# Editing a minibinder against a DUF2383 domain-containing protein

The target is a DUF2383 domain-containing protein from Flavobacteriales.

Target sequence: MHNERTVATLNDLLNITNDRIQGFAKVEDKVWDTYSPLKGDYDQMVAQSQVMKSELMNLITERGGNPDNTGTAVGAIHRGWIDVKNSFSGDKTESTLENVVFGEEAAIDAYQDALDSGDLCPESSRVVSDQLHHLKSSYNKFNNLNELKN

Starting binder: SRSEIIADLDRQLKAAQREFYAVKERRDRRRARGDPPELIARDTRRVREVRDLAGFLWRLIVALE

Predicted structure:
């Protein structure tokens, strides 16, 4: 009974995590020519997102759910048109990192909502709480360094 | 054109992001101040709405790029 609400909430977090992973993949390597001090913390955020994704998928599967790891229904359209380059390249580097910062802030907010919802079973709540702790820690390191460069 | 559609979606995304930060900051101030729970709940709903909108716009942009 309660597994249905837990699975739904975990899938919401999985979708956000997939959005974050896609956002990370959009950051081109040349960004680090300018922002090299951020690279280490950035790579840690990327690696953490993969672990978080795997943990969410396991929780969902263990509770009889199907992980929705495609992100959106729009994902099928994306795969058909992935080779289109953005013609506005001037601000893309900064916009891409700004989207990463927003994605992390939005994820932190969504994780807190999930913990406050009462919809998570005890084991899922512990995993999500631990993920939120690590998310805040890695994001704060990354964002503090980014602010110093400004 | 496709690039014009992406640019319009990006403008909407930036607007949603600005609204997210603004409402989140207002909610946090209201909480610290002890404002009526209904105002805080209204802000919480708005934060969720604009967060979800931003996620949707982001996924559309990714799909079109």
């Amino acid at each position: 009974m309660h597994n249905e609400r837990t699975v739904a909430t975990l899938n919401d977090l999985l979708n956000i995590t997939n959005d974050r992973i896609q956002g990370f993949a959009k950051v081109e390597d040349k960004v680090w020519d300018t922002y090299s001090p951020l690279k280490g913390d950035y790579d840690q955020m990327v690696a953490q997102s993969q672990v978080m994704k795997s943990e969410l998928m396991n929780l969902i599967t263990e509770r009889g759910g199907n992980p929705d790891n495609t992100g959106t229904a729009v994902g099928a359209i994306h795969r058909g048109w992935i080779d289109v380059k953005n013609s506005f390249s001037g601000d893309k580097t900064e916009s891409t990192l700004e989207n990463v910062v927003f994605g992390e802030e939005a994820a932190i907010d969504a994780y807190q909502d999930a913990l406050d919802s009462g919809d998570l079973c005890p084991e899922s709540s512990r995993v999500v709480s631990d993920q939120l702790h690590h998310l805040k820690s890695s994001y704060n390191k990354f964002n503090n360094l980014n602010e110093l460069k400004n | 054109s496709r690039s014009e559609i992406i640019a319009d979606l990006d403008r909407q995304l930036k607007a949603a992001q600005r609204e997210f930060y603004a409402v989140k900051e207002r909610r946090d101030r209201r909480r610290a101040r002890g404002d009526p729970p209904e105002l805080i709940a209204r802000d919480t709903r708005r934060v969720r709405e604009v967060r979800d909108l931003a996620g949707f716009l982001w996924r559309l942009i990714v799909a079109l790029e």

All structures and binding outcomes here are computed predictions, with no experiment behind them.

## The helix 1 face around position 20

The first candidate, D8E/E19Y/F20W, is predicted to gain affinity for the target. The binder's Trp20 covers the same target residues as Phe20 did (Phe102, Glu105, Ala106 and Asp109), and its larger ring may fill that surface better. Tyr19 reaches the target's Val84, where Glu19 had no lasting partner, while position 8 stays out of contact. The gain comes despite lost salt bridges from the binder's Lys24 and Arg51, and no single edit can claim it. This candidate becomes the template, the best design so far, on which the next edits are made.

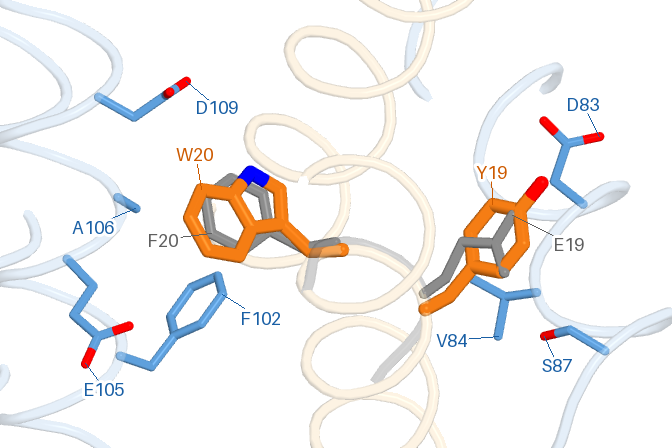
F20W and E19Y near target Val84, Phe102, Glu105 and Asp109, with the old binder laid onto the new pose, old side chains gray, new ones orange and target residues blue. In every panel, a dashed line is a polar contact in that particular model; the description keeps to bonds found in a majority of the models.

## Helix 2 and the target's Ala73 to Trp81 stretch

With D10E/L53P/L57F, the binder is predicted to bind much less readily. Pro53 still meets the target's Trp81, but Phe57 loses the faint contact Leu57 had there, position 10 remains unengaged, and the binder moves. Proline lacks the backbone NH that a helix relies on, so distortion of helix 2 is a plausible cause.

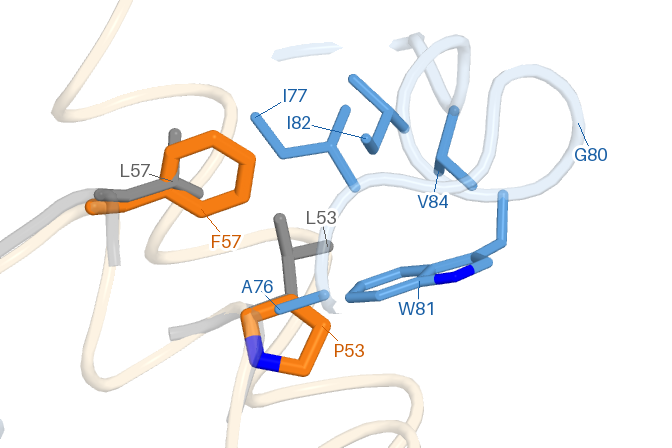
L53P and L57F beside target Ala76, Ile77, Gly80 and Trp81.

Built into the template, E49D/R59K greatly loosens predicted binding. Both edits conserve charge and keep their salt bridges, Asp49 to the target's Arg79 and Lys59 to its Asp19. Asp49 even adds contact with target Ala76, so the contacts do not explain the drop.

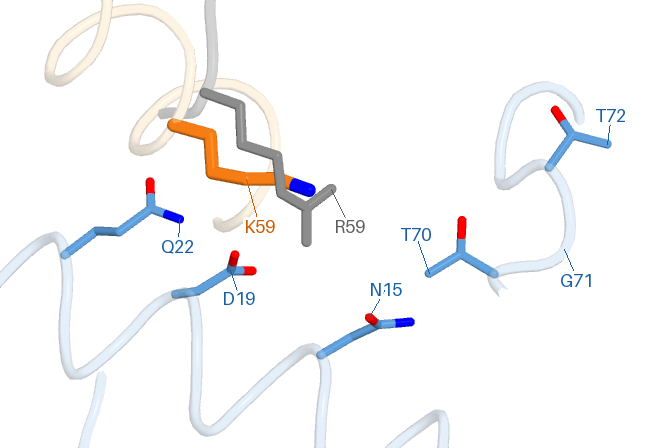
R59K among target Asp19, Gln22, Thr70 and Thr72.

The Y19E/F56Y form grips the target more tightly in the model. Phe56 lay against the target's Ile77, and Tyr56 extends that contact to Ala73. The restored Glu19 rests on target Ile82, where Tyr19 met Val84. The binder also repositions, its Tyr21 hydrogen-bonding to target Glu105 and its Arg31 pairing with target Asp113. The benefit may lie in this overall fit, and both edits enter the template.

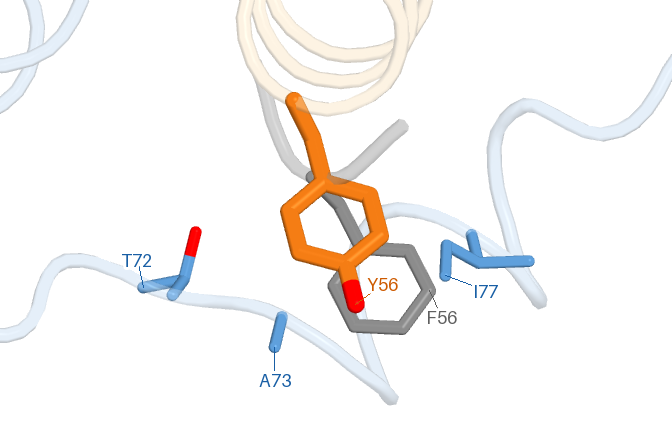
F56Y next to target Thr72, Ala73 and Ile77.

## The surface around the target's Phe102

One would expect Q12H/W20K to bind far more weakly than the template. No reliable binding arrangement emerges, so only the old contacts offer clues. Gln12 lay against the target's Trp81 and Val84, and Trp20 covered the patch around its Phe102. Lysine might seem suited to the acidic residues there, but a thin, charged chain probably cannot replace a broad ring. His12 may contribute too.

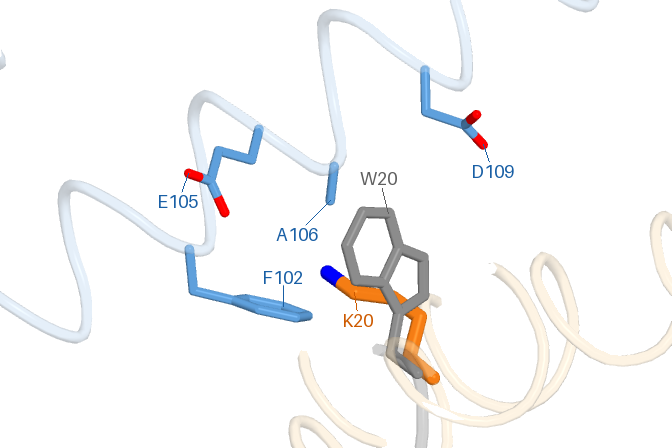
W20K, laid onto the template's pose, with target Phe102, Glu105, Ala106 and Asp109.

Once Q17E/E65Q is made, the predicted interaction is strengthened. Glu17 gives up Gln17's hydrogen bond to the target's Asn99 but lies against both Asn99 and Phe102. Gln65 grazes target Glu28 and Lys92, where Glu65 had no regular partner. The gain may be indirect, since the binder's Lys14 now hydrogen-bonds to the backbone of target Ser95 and forms a salt bridge with Glu98. Both edits are carried forward.

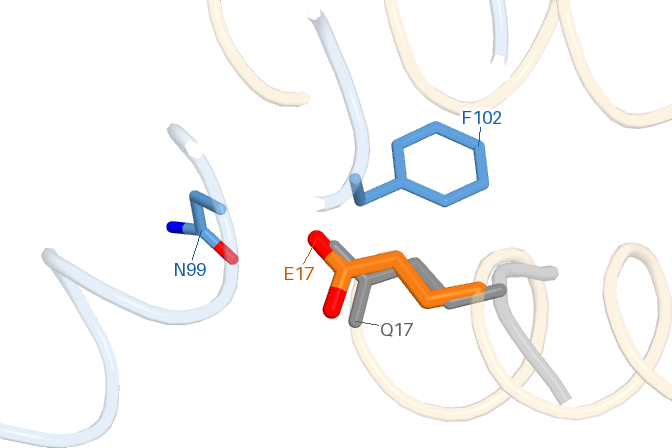
Q17E beside target Asn99 and Phe102.

## The end of helix 2 and the target's Lys26

The E19Y/V62L candidate is predicted to lose a great deal of affinity. Leu62 keeps Val62's contact with the target's Lys26, while Tyr19 meets target Trp81 instead of Ile82. The binder shifts, and its Asp52 and Tyr56 lose their backbone hydrogen bonds with target Thr72. E19Y was part of an earlier gain, so its effect may depend on the residues around it.

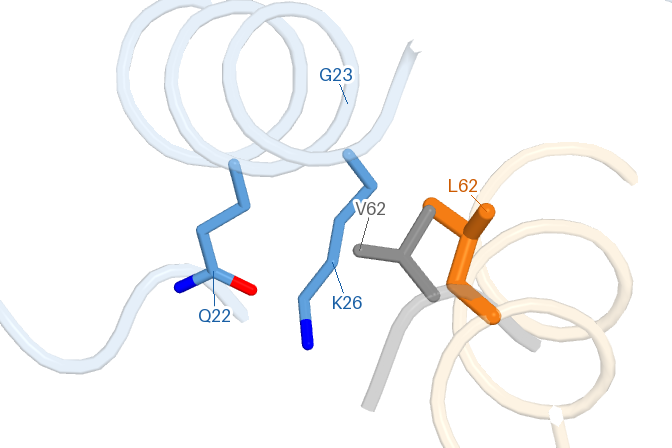
V62L near target Gln22, Gly23 and Lys26.

Carrying A15G/V62L, the binder is expected to bind less readily. Leu62 meets the target's Gly23 as well as Lys26, and Gly15 still brushes target Val84 but no longer Ile82. The same backbone bonds with target Thr72 disappear. Leucine's extra bulk may displace helix 2, though glycine could also weaken helix 1.

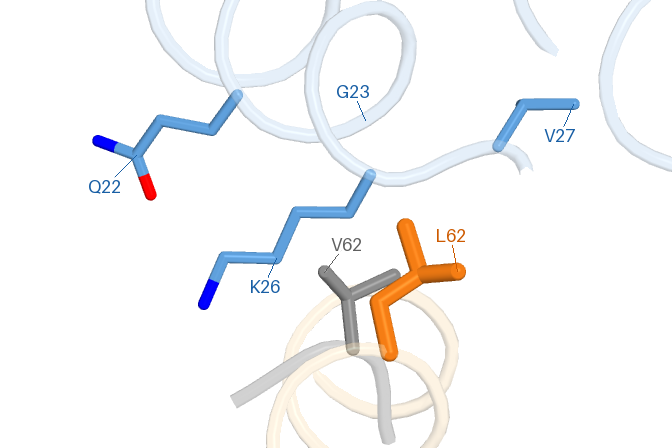
V62L with target Gln22, Gly23, Lys26 and Val27.

## Charged and aromatic contacts on both helices

Introducing L13S/R59D sharply loosens modelled binding and leaves no dependable placement on the target. Leu13 only skimmed the target's Asn99. Arg59, however, formed a salt bridge with target Asp19 and hydrogen bonds to the backbone of Thr70 and Thr72. Aspartate cannot donate such bonds and would put negative charge near Asp19, making it the likelier cause.

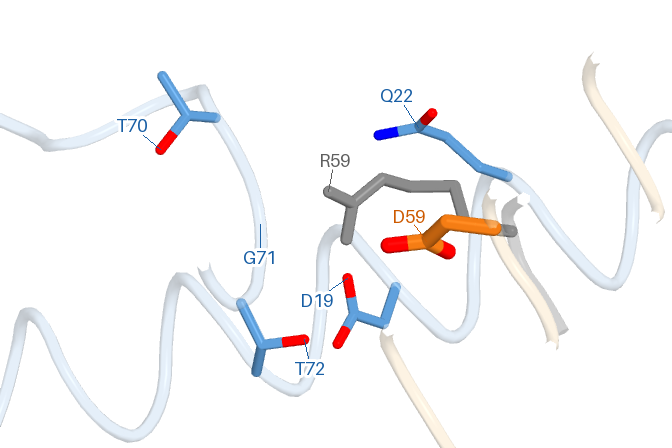
R59D, laid onto the template's pose, with target Asp19, Gln22, Thr70 and Thr72.

The E17D/R27N form is predicted to hold the target far less tightly, again without a trustworthy bound structure. In the template, Glu17 lies against the target's Asn99 and Phe102, and Arg27 pairs with its Asp109. Both replacements are shorter, and asparagine is uncharged, so reach and charge pairing may both suffer.

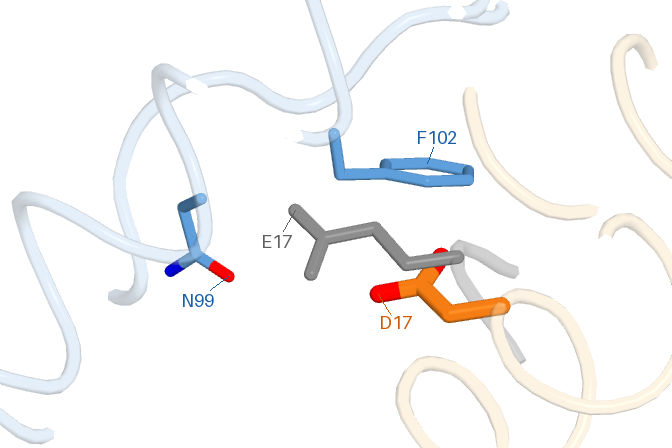
E17D near target Asn99 and Phe102.

E17Q/W20F/Y56F, which restores three starting residues, would be expected to bind much more weakly than the template. Gln17 regains its hydrogen bond to the target's Asn99, and Phe20 keeps Trp20's partners. Phe56 retains only target Ile77, letting go of Thr72, Ala73 and Val74. The binder's Lys14 also loses its bonds to the target's Ser95 backbone and Glu98. Its Arg51 recovers salt bridges to target Asp109 and Asp113, apparently without making up the difference.

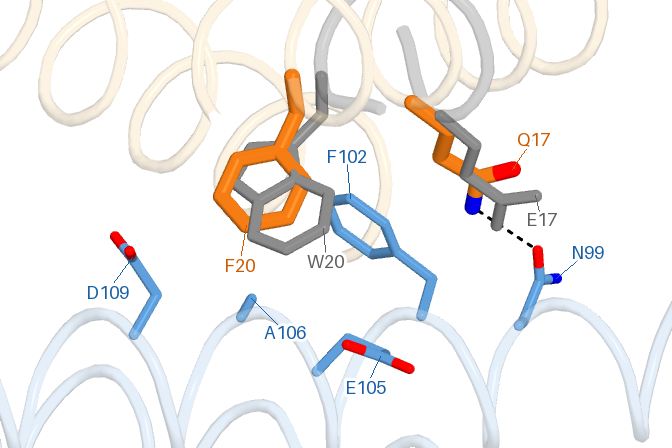
W20F and E17Q against target Asn99, Phe102, Glu105 and Asp109.

## The target's Arg79 to Val84 segment

With E19R/R46V in place, the computed interaction is undermined. Arg19 does not keep Glu19's contact with the target's Ile82, and valine's hydrocarbon side chain cannot replace Arg46's hydrogen bond to the backbone of target Arg79. These losses seem to outweigh a new salt bridge between the binder's Glu49 and that same Arg79.

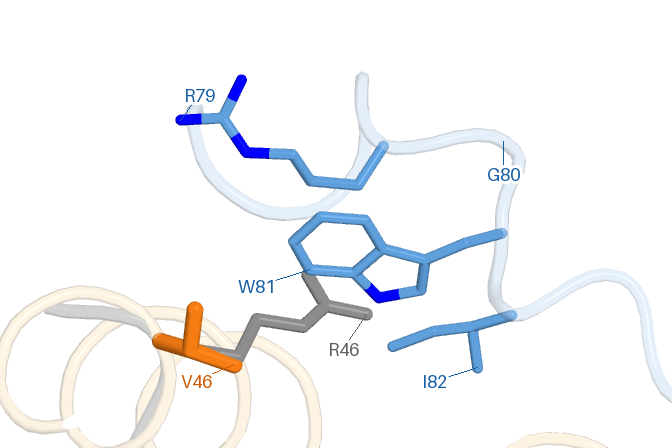
R46V beside target Arg79, Gly80, Trp81 and Ile82.

The A15G/E19Y/V47M candidate is predicted to lose much of its affinity. Gly15 drops Ala15's light contacts, Tyr19 again trades the target's Ile82 for Trp81, and Met47, like valine, only grazes target Asp109. The binder settles differently, with its Gln12 leaving target Trp81 and Val84, which suggests a poorer seating of helix 1.

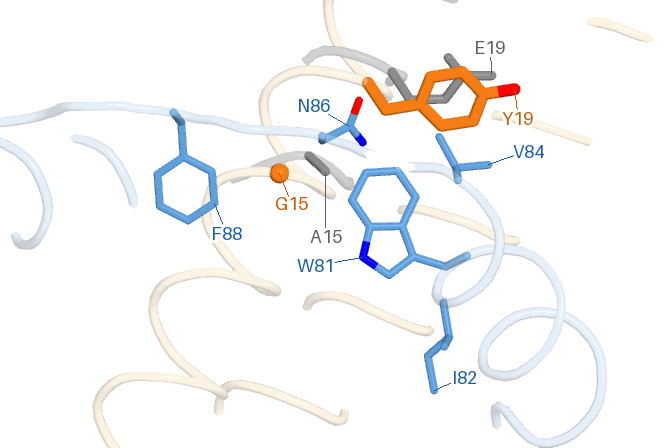
A15G and E19Y near target Trp81, Ile82 and Val84.

## The aromatic pair facing the target's Glu105

Given Y21R/E49F, the modelled binder engages the target far less readily. Tyr21 both leaned on the target's Phe102 and hydrogen-bonded to its Glu105, whereas Arg21 offers only a salt bridge to Glu105. Phe49 meets target Ala76 and Gly80 in place of Arg79. Tyrosine's ring and hydroxyl may suit this mixed surface better than charge does, although the two edits cannot be separated.

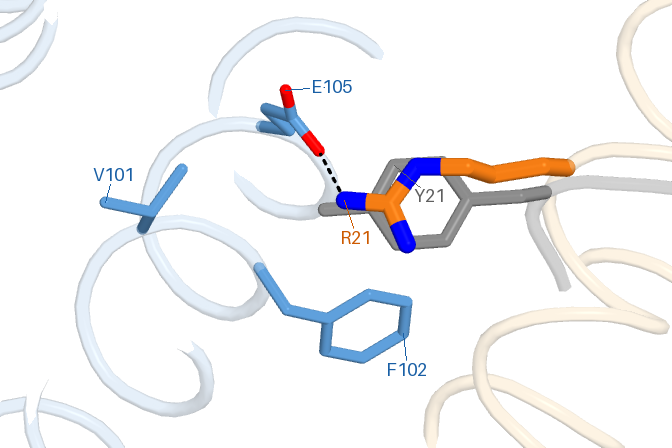
Y21R with target Val101, Phe102 and Glu105.

Added to the template, W20F/Q65E greatly loosens predicted binding. Phe20 touches the same target residues as Trp20, and Glu65 loses the slight contact with the target's Glu28 and Lys92. The binder moves, parting its Glu17 from target Asn99 and its Lys14 from the Ser95 backbone. Both returns to Phe20 have now accompanied large losses, hinting that the larger ring helps seat helix 1.

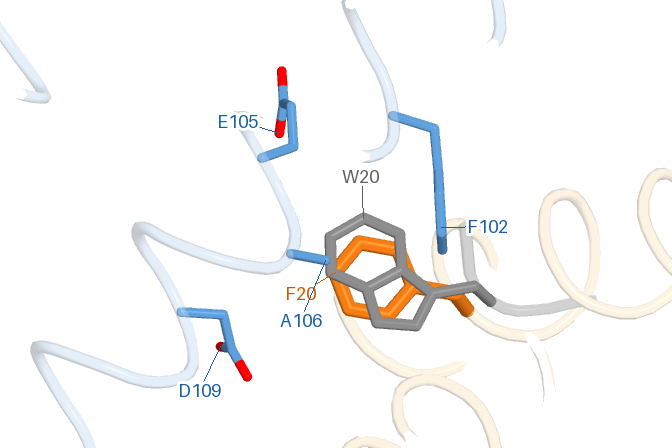
W20F over target Phe102, Glu105, Ala106 and Asp109.

## The helix 2 arginines and the target's Asp19

The R46L/R59H/V62L form has a much weaker predicted grip. Leu46 loses the hydrogen bond to the target's Arg79 backbone. His59 hydrogen-bonds to target Gln22 but gives up Arg59's links to Asp19, Thr70, Gly71 and Thr72, probably because it is shorter and mostly neutral. Leu62 stays against target Lys26 as the binder changes position.

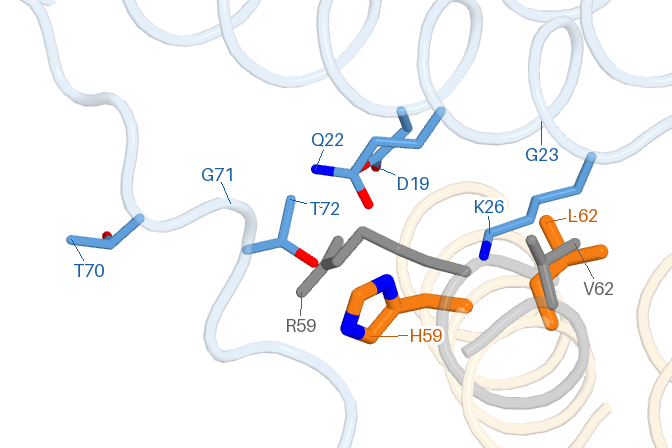
R59H and V62L among target Asp19, Gln22, Lys26 and Thr72.

Compared with the template, D10P/R51Q/G55S is expected to bind far more weakly. Arg51 paired with the target's Asp12 and lay across Ile16, Ala106 and Ala110, of which Gln51 keeps only Ala106. Ser55 turns Gly55's faint contact with target Asp19 into a hydrogen bond, but the binder is displaced. Pro10 loses Asp10's glancing contacts and may also disrupt helix 1.

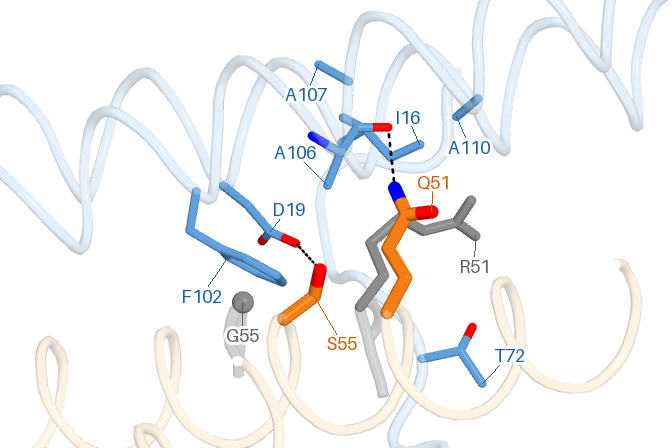
R51Q and G55S near target Ile16, Asp19, Ala106 and Ala110.

## The helix 1 lysines and the surface near the target's Gly80

Once K14S/L53I is made, the predicted interaction is severely undermined. Ser14, short and neutral, keeps none of Lys14's bonds to the target's Ser95, Glu98 and Asn99. Ile53 still meets target Ala76 and Ile77 but misses Gly80, perhaps because it branches closer to the backbone than leucine does. Either change could account for the loss.

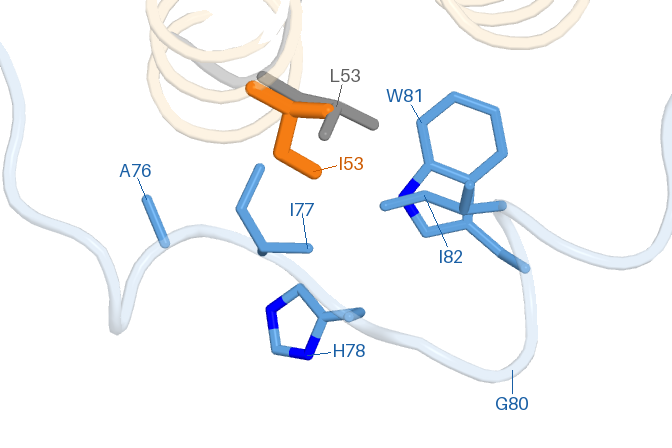
L53I beside target Ala76, Ile77 and Gly80.

The K24H/R46D candidate is predicted to suffer a large loss of affinity. His24 hydrogen-bonds to the target's Asp109, which Lys24 hardly reached. Asp46, though, cannot donate Arg46's hydrogen bond to the target's Arg79 backbone, and the binder's Gln12 and Glu19 release target Trp81, Ile82 and Val84. Arg46 may help hold this segment against the binder.

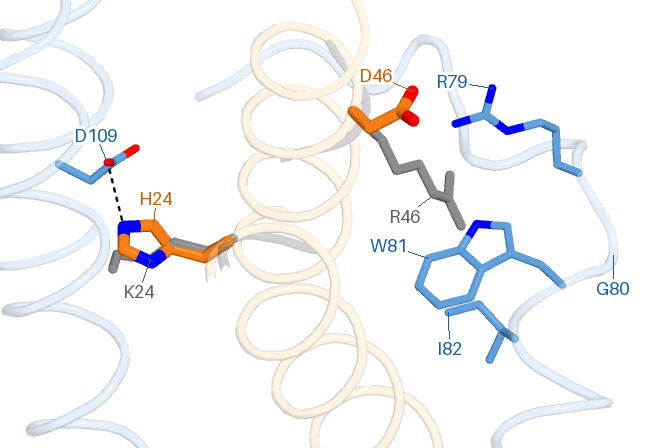
R46D and K24H with target Arg79, Trp81, Ile82 and Asp109.

## The interface as a whole

The best design is the template reached with Q17E/E65Q. It carries D8E/Q17E/F20W/F56Y/E65Q, with position 19 back at glutamate, and is predicted to bind far better than the starting binder.

Final binder: SRSEIIAELDRQLKAAEREWYAVKERRDRRRARGDPPELIARDTRRVREVRDLAGYLWRLIVALQ

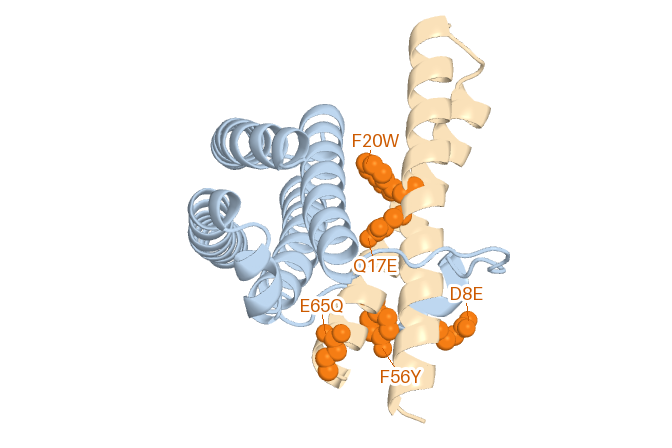
The final complex, with the target pale blue, the binder pale orange and side chains that differ from the start as orange spheres.

Every candidate combines edits, so preferences at single positions are inferences. On helix 1, the predictions favor broad aromatics, Trp20 and Tyr21, over the target's Phe102 and Glu105. They also favor Glu17 together with a long, positive Lys14 that reaches target Ser95, Glu98 and Asn99.

On helix 2, they favor Leu53 and Tyr56 against the nonpolar stretch around the target's Ile77, and a compact Val62 by its Lys26. Arginines supply reach, charge and hydrogen-bond donors: Arg46 for the target's Arg79 backbone, Arg51 for its Asp12, and Arg59 for its Asp19 and the Thr70 to Thr72 loop.

The predictions argue against putting proline or extra glycine into the helices, shrinking or removing the aromatic rings at binder positions 20 and 21, and replacing Lys14 or those arginines with shorter or acidic residues. They favor keeping both helices seated over gaining a single salt bridge or hydrogen bond at the expense of that fit.